A phenylalanine on a helix of the target, large ribosomal subunit protein uL22, is the landmark of this binding site: side chains from helices 1 and 4 of a 79-residue minibinder gather around its ring. Every structure here is computed, and every statement about binding is inferred from those models, not measured.

Target sequence: MIQKNKNFATAKAKSIRVSPRKLNLVASFIRNMKVSEALVQLTFSPKRIAKIVKDCLQSAIANAENNLGLDIDRLIITKATVGKSVVMKRIMPRAKGRATRINKFFSNLYITVTEKEDN

Starting binder: DRRRYLRMLIRMARQYLEEAGDDEEDEEDEDEEADLDLDEDELNERYIRLALRLRRRSPRLYRRFHRRATRIIERLLNQ

Folding the sequences together gives this model.
């Protein structure tokens, strides 16, 4: 149900070189947080993944503020989803004449921030 | 030092999970002494995993934990 779609903004980050599982862990973590609190948590996190998620979140916040004039202090992350993008299959030569198949995952991240209903 | 803060946050999360009734049935062998051997990335993942588990087990206790954890982190980041 697209309720209050006029009070939300989205951002996406495509072709992230991180497995969908690892990215989804961070996305699930910030889901339903206030954007101010999520920024604190993401800034604290040492993971490279957290920087990518933080940048995407900041883009969603900027869209909400600049395009819709929404109040940043009332924004909540209502959607933080991860999609599979490209899986590059590679064969890595190993010592002793063996070869190993490796998968290189690319993921997409979608963040939606929604202004909190405050009645 | 982030490792020290992360270990504190993990300990806190475990205390809240106990209060939420998280007992032997969950079968998670989370050894606090093993936390001393983890690097920052591993500690951060464990913190996130425990926070998500607490959120699932008790949304009320999670909100209290999250508020407190965020304040602790804010103090670190403002130094």
């Amino acid at each position: 149900m697209i309720q209050k779609n006029k009070n939300f903004a989205t951002a996406k980050a495509k072709s992230i070189r991180v497995s969908p599982r690892k990215l989804n862990l961070v996305a699930s973590f910030i889901r339903n947080m206030k954007v101010s609190e999520a920024l604190v948590q993401l800034t604290f996190s040492p993971k490279r993944i957290a920087k990518i998620v933080k940048d995407c979140l900041q883009s969603a916040i900027a869209n909400a503020e600049n395009n819709l004039g929404l109040d940043i202090d009332r924004l909540i992350i209502t959607k933080a989803t991860v999609g599979k993008s490209v899986v590059m299959k590679r064969i890595m030569p190993r010592a002793k004449g063996r070869a190993t198949r490796i998968n290189k995952f690319f993921s997409n991240l979608y963040i939606t921030v929604t202004e909190k209903e405050d009645n | 030092d982030r490792r020290r803060y992360l270990r504190m946050l993990i300990r806190m999360a475990r205390q809240y999970l106990e209060e939420a009734g998280d007992d032997e049935e969950d079968e998670e062998d989370e050894d606090e002494e093993a936390d001393l051997d983890l690097d920052e990335d591993e500690l951060n993942e464990r913190y996130i995993r425990l926070a998500l588990r607490l959120r699932r087990r008790s949304p009320r206790l999670y909100r209290r934990f999250h508020r407190r954890a965020t304040r602790i982190i804010e103090r670190l980041l403002n130094q």

That phenylalanine is target F44. Nearby, binder helix 4 runs along target E37, V40 and Q41, while helix 3 covers target L25, S28 and F29. Each round alters the running best, which at the outset is the starting binder.

Round 1. What happens when the binder takes R to M at position 2 and I to V at position 48?

Prediction: Affinity decreases, and the variant has no reliable pose. Binder R2 hydrogen-bonds to the backbone of target F44, which a methionine side chain cannot do. Valine offers less surface than I48 to target L25 and F29. Either loss could be responsible.

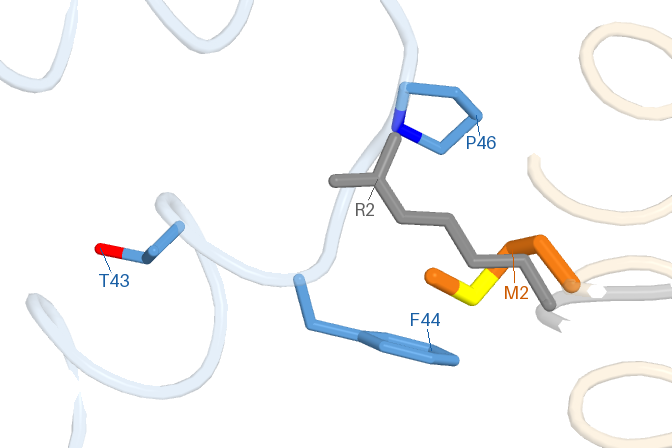
R to M at position 2, overlaid on the earlier pose, with the old side chain gray, the new one orange and target T43, F44 and P46 blue. Throughout, dashed lines are the polar contacts of just the one model drawn; a bond that most other predictions lack is treated as absent in the text.

Round 2. How does the binder fare with D to L at position 41 and T to W at position 70?

Prediction: The pair decreases predicted affinity and leaves the binder's placement uncertain. Binder D41 only grazes target P46 and K47, whereas T70 rests on target V40 and hydrogen-bonds to Q41. Tryptophan may be too bulky there, though its effect is not isolated.

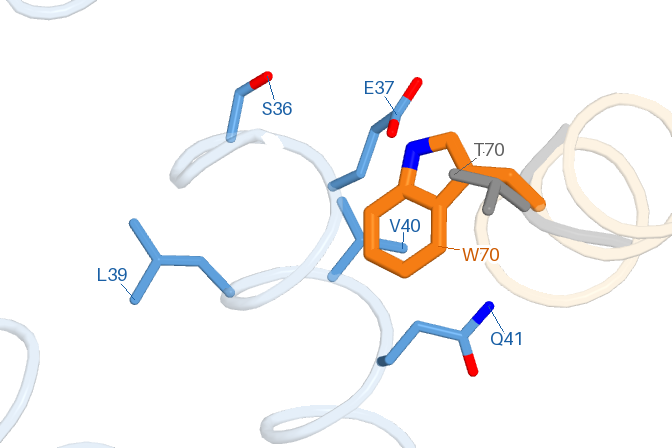
T to W at position 70, overlaid on the earlier pose near target E37, V40 and Q41.

Round 3. What follows from I to V at position 48 together with R to Y at position 55?

Prediction: Affinity decreases, with no dependable model of the complex. Binder R55 hydrogen-bonds to the backbone of target S28 and R31, a bridge that tyrosine is unlikely to reproduce. Shortening I48 may also loosen contact with target L25 and F29.

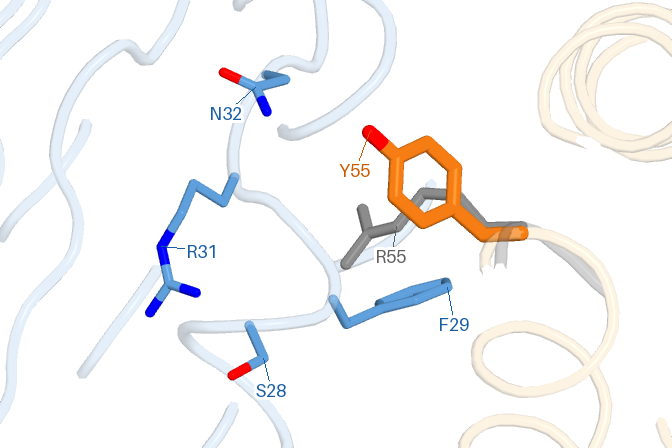
R to Y at position 55, overlaid on the earlier pose near target S28, F29 and R31.

Round 4. What does I to W at position 73 do by itself?

Prediction: This substitution decreases predicted affinity, and no clear pose emerges. Binder I73 fits against target V40 and F44. Tryptophan is also hydrophobic, so the likely problem is the size or shape of its broad, rigid ring.

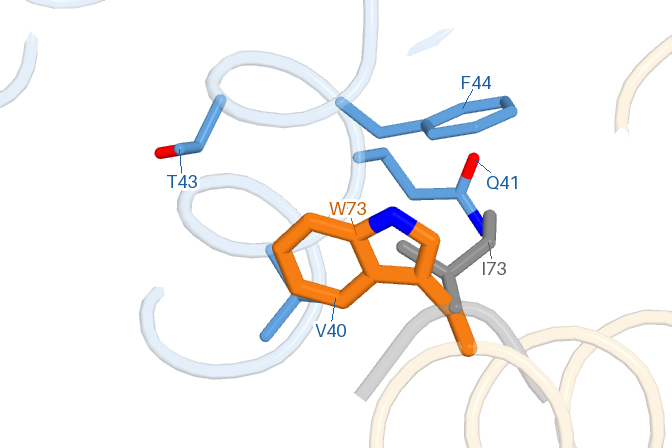
I to W at position 73, overlaid on the earlier pose near target V40, Q41, T43 and F44.

Round 5. What about E to D at position 45 with I to H at position 73?

Prediction: Affinity decreases, and the binder cannot be placed with confidence. Aspartate has less reach than binder E45, which lies against target L25. Histidine would bring a polar ring to the nonpolar side chains of target V40 and F44. Both may contribute.

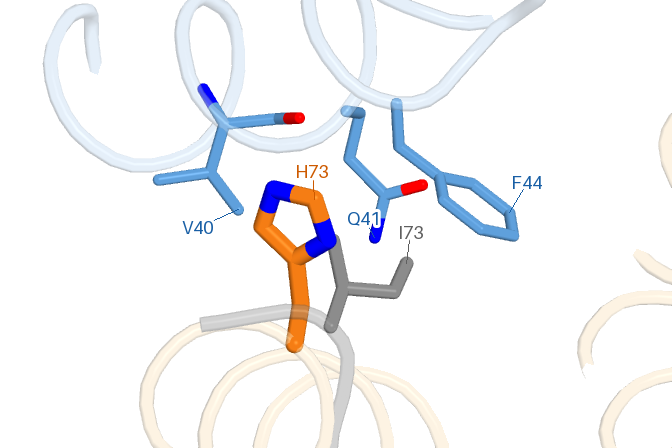
I to H at position 73, overlaid on the earlier pose near target V40, Q41 and F44.

Round 6. Where do R to Y at position 2 and I to V at position 73 lead?

Prediction: They lead to a decrease in predicted affinity and an unsettled pose. Both original residues touch target F44. Tyrosine may forfeit arginine's hydrogen bond to its backbone, and valine may leave a gap beside its ring.

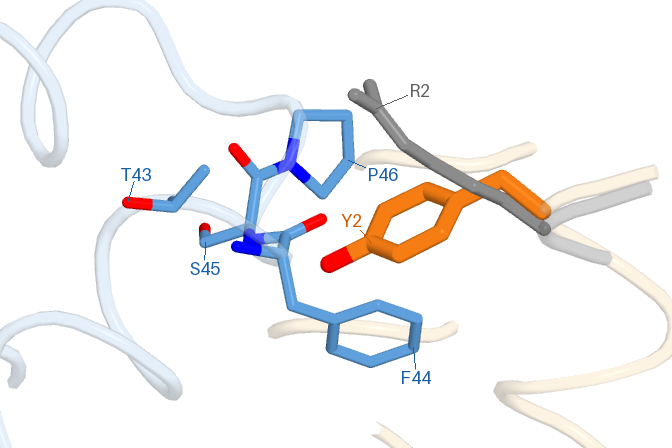
R to Y at position 2, overlaid on the earlier pose near target T43, F44, S45 and P46.

Round 7. What is the effect of L to F at position 6 and T to L at position 70?

Prediction: Affinity increases greatly, and both substitutions enter the running best. Binder F6 keeps leucine's contact with target F44 and also reaches P46. Binder L70 gives up threonine's hydrogen bond to target Q41 but nestles against E37, V40 and Q41, while binder H66 loses its contact with Q41. Broader nonpolar packing seems to outweigh the lost bond, although neither substitution can be credited alone.

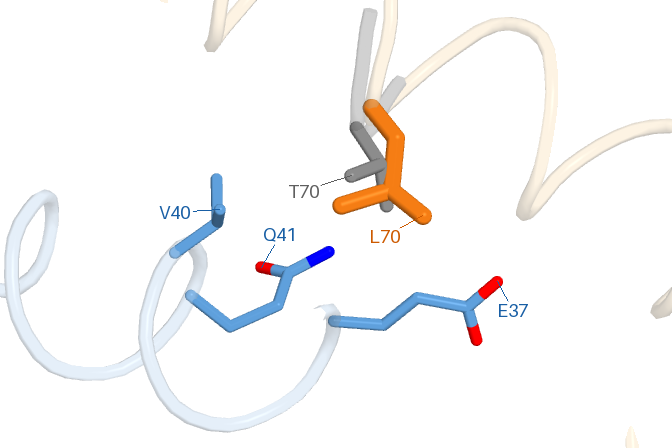
T to L at position 70, beside target E37, V40 and Q41.

Round 8. How do E to M at position 40 and R to I at position 49 affect the design?

Prediction: Affinity decreases sharply, and no trustworthy pose remains. Binder E40 only brushes target P46, and binder R49 sits near the like charge of target R21, so replacing them might look harmless or even helpful. The contacts do not explain this result.

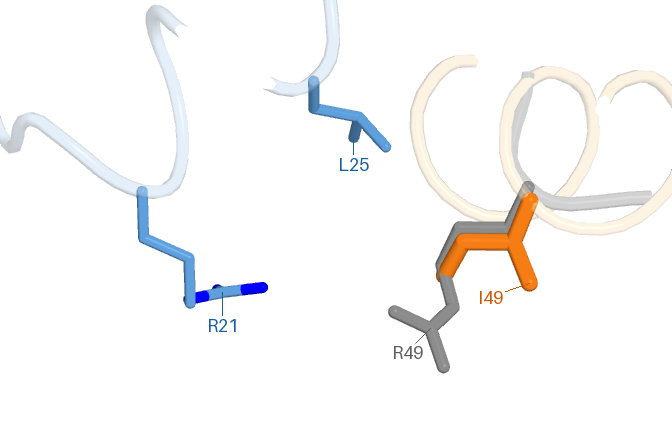
R to I at position 49, overlaid on the earlier pose near target R21 and L25.

Round 9. What comes of L to A at position 76 alone?

Prediction: Affinity increases, so A76 is carried forward. Alanine still touches target F44, as leucine does. Elsewhere, binder E40 settles against target P46, and binder L9 loses contact with F44. The smaller side chain may let the helices seat more comfortably around the ring.

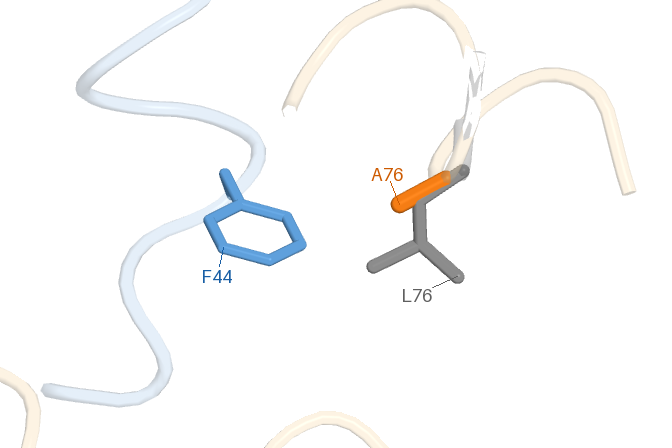
L to A at position 76, beside target F44.

Round 10. What if the binder now takes F to L at position 6 and L to T at position 70?

Prediction: Restoring these starting residues decreases predicted affinity. Binder T70 regains the hydrogen bond to target Q41, and binder L9 returns to target F44. However, position 70 no longer packs against target E37 or Q41, and position 6 loses target P46. This supports the inference that the wider packing is worth more, and F6 and L70 stay.

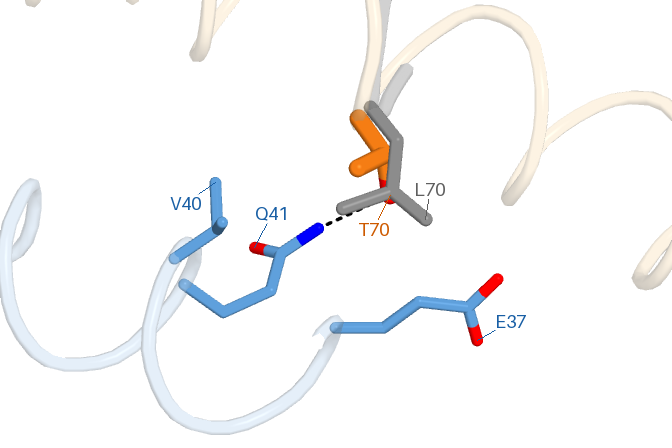
L to T at position 70, beside target E37, V40 and Q41.

Round 11. How does I to F at position 48 combine with L to Y at position 70?

Prediction: There is a large decrease in predicted affinity, with no convincing pose. Binder I48 meets target L25 and F29, while L70 meets target E37, V40 and Q41. Flat aromatic rings may fit poorly in one or both of the spaces that these branched side chains fill.

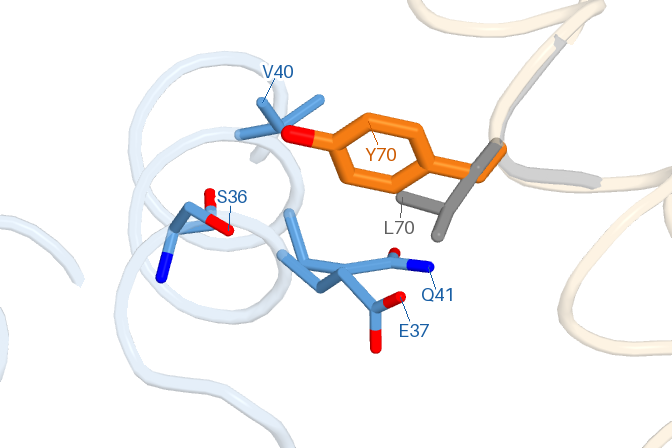
L to Y at position 70, overlaid on the earlier pose near target E37, V40 and Q41.

Round 12. What results from R to N at position 55 and L to Q at position 77?

Prediction: Affinity decreases steeply, and the binding mode becomes uncertain. Asparagine is probably too short to make arginine's bonds to the backbone of target S28 and R31. Glutamine puts a polar amide where binder L77 leans on target T43 and F44. Their separate costs are unknown.

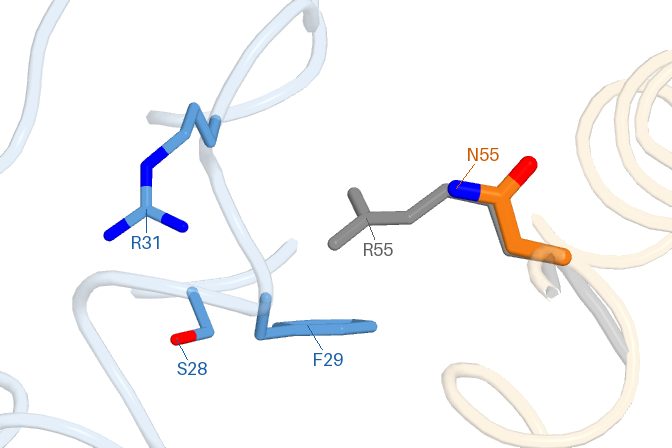
R to N at position 55, overlaid on the earlier pose near target S28, F29 and R31.

Round 13. What do D to T at position 31 and A to S at position 51 bring?

Prediction: Together they increase predicted affinity, and both join the running best. Binder A51 scarcely reaches target F29, whereas the slightly larger serine sits against it. A salt bridge also appears between binder D41 and target K47. Binder position 31 lies in a loop with no lasting target contact before or after, but an indirect contribution remains possible.

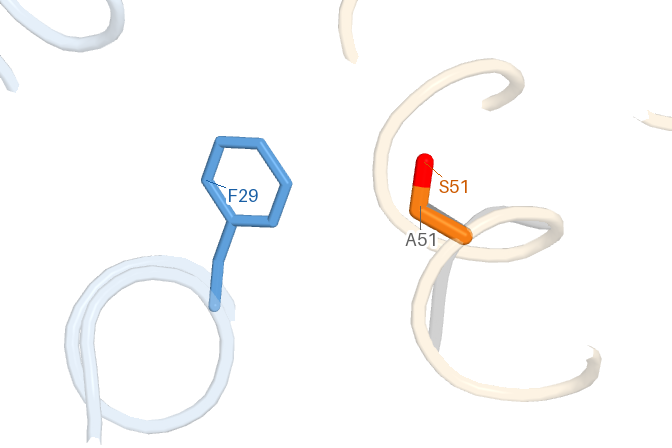
A to S at position 51, beside target F29.

Round 14. How does the design respond to E to D at position 45 and I to H at position 48?

Prediction: Affinity decreases greatly, leaving no reliable pose. In the running best, E45 both touches target L25 and forms a salt bridge with target K47. Aspartate keeps the charge but may lack the reach. Histidine, meanwhile, probably suits the hydrophobic patch of target L25 and F29 less well than isoleucine.

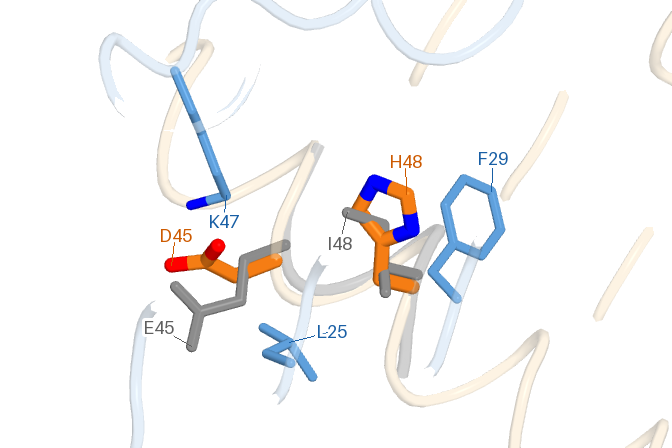
I to H at position 48 and E to D at position 45, overlaid on the earlier pose near target L25, F29 and K47.

Round 15. What happens with N to H at position 44 and L to W at position 70?

Prediction: A large decrease in predicted affinity follows. Binder H44 preserves asparagine's hydrogen bond to target S45 and its packing against S45 and P46. Binder W70, however, only skims target E37 and Q41 and loses V40, and binder S51 parts from target F29. The contacts point toward tryptophan, without clearing histidine.

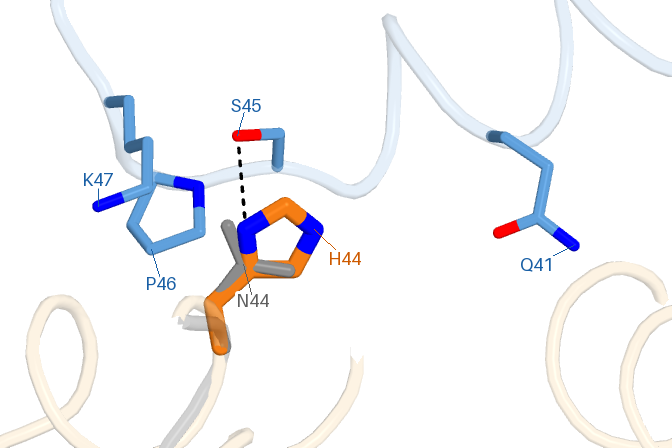
N to H at position 44, beside target Q41, S45, P46 and K47.

Round 16. What about N to L at position 44 alongside E to S at position 45?

Prediction: Affinity decreases. Binder L44 touches target S45 and K47 but lacks asparagine's hydrogen bond. The new serine hardly reaches target L25 and loses the salt bridge to K47. Added packing of binder R2 against target P46, and binder D41 against target K47, apparently does not compensate.

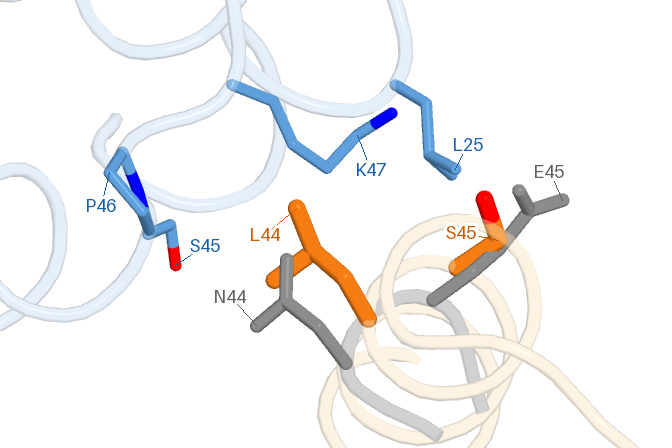
N to L at position 44 and E to S at position 45, beside target L25, S45, P46 and K47.

Round 17. Where do R to Y at position 49 and H to K at position 66 take the design?

Prediction: The pair sharply decreases predicted affinity, and the pose is unresolved. In the running best, R49 lies along target L25, while H66 rests on target M33 and hydrogen-bonds to E37. Lysine could pair with that glutamate but may not replace the ring's fit, and tyrosine may carry its own cost.

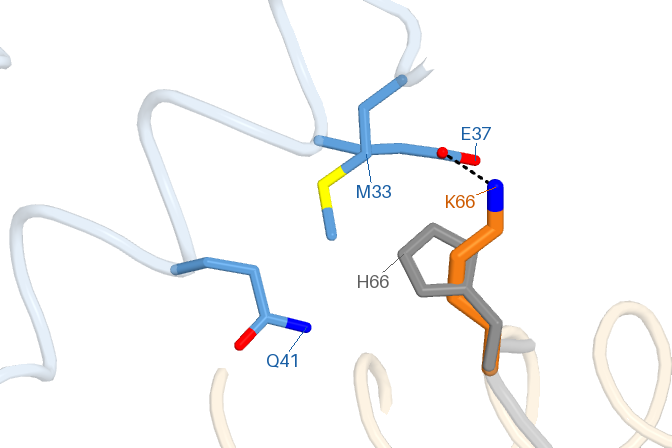
H to K at position 66, overlaid on the earlier pose near target M33, E37 and Q41.

The best design overall comes from round 13, with predicted affinity far above that of the start. It carries L to F at position 6, D to T at position 31, A to S at position 51, T to L at position 70 and L to A at position 76.

Final binder: DRRRYFRMLIRMARQYLEEAGDDEEDEEDETEEADLDLDEDELNERYIRLSLRLRRRSPRLYRRFHRRALRIIERALNQ

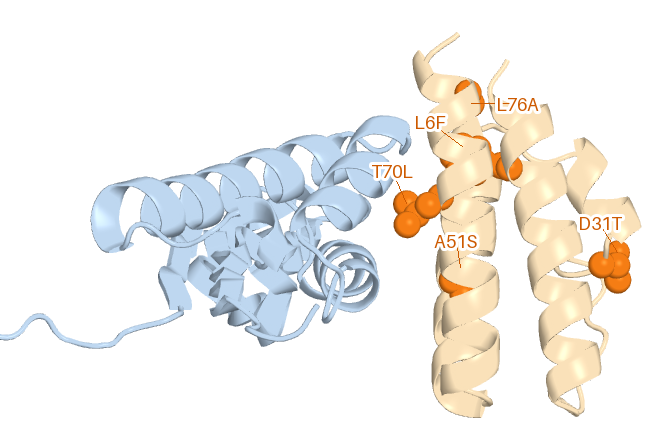
The final complex, with the target pale blue, the binder pale orange and side chains that differ from the start as orange spheres.

The predictions favor a binder that surrounds target F44 without crowding it. Binder R2 bonds to its backbone, aromatic Y5 and F6 meet it from helix 1, and aliphatic I73, small A76 and L77 meet it from helix 4. Medium-sized branched hydrophobic residues suit the neighboring surfaces: binder L70 on target E37, V40 and Q41, and binder I48 on target L25 and F29. Binder Y47 and small S51 also cover F29.

Around this core, the models favor polar side chains with the reach to meet their partners: binder N44 for target S45, acidic D41 and E45 for target K47, R55 for the target backbone at S28 and R31, and H66 for target E37.

Because most substitutions come in pairs, the firmest single-position preferences are alanine over leucine at 76 and isoleucine over tryptophan at 73. More tentatively, the predictions argue against aromatic or polar rings at binder positions 48, 70 and 73, against shortening E45, I48 or R55, and against replacing R2 or R49 with uncharged residues.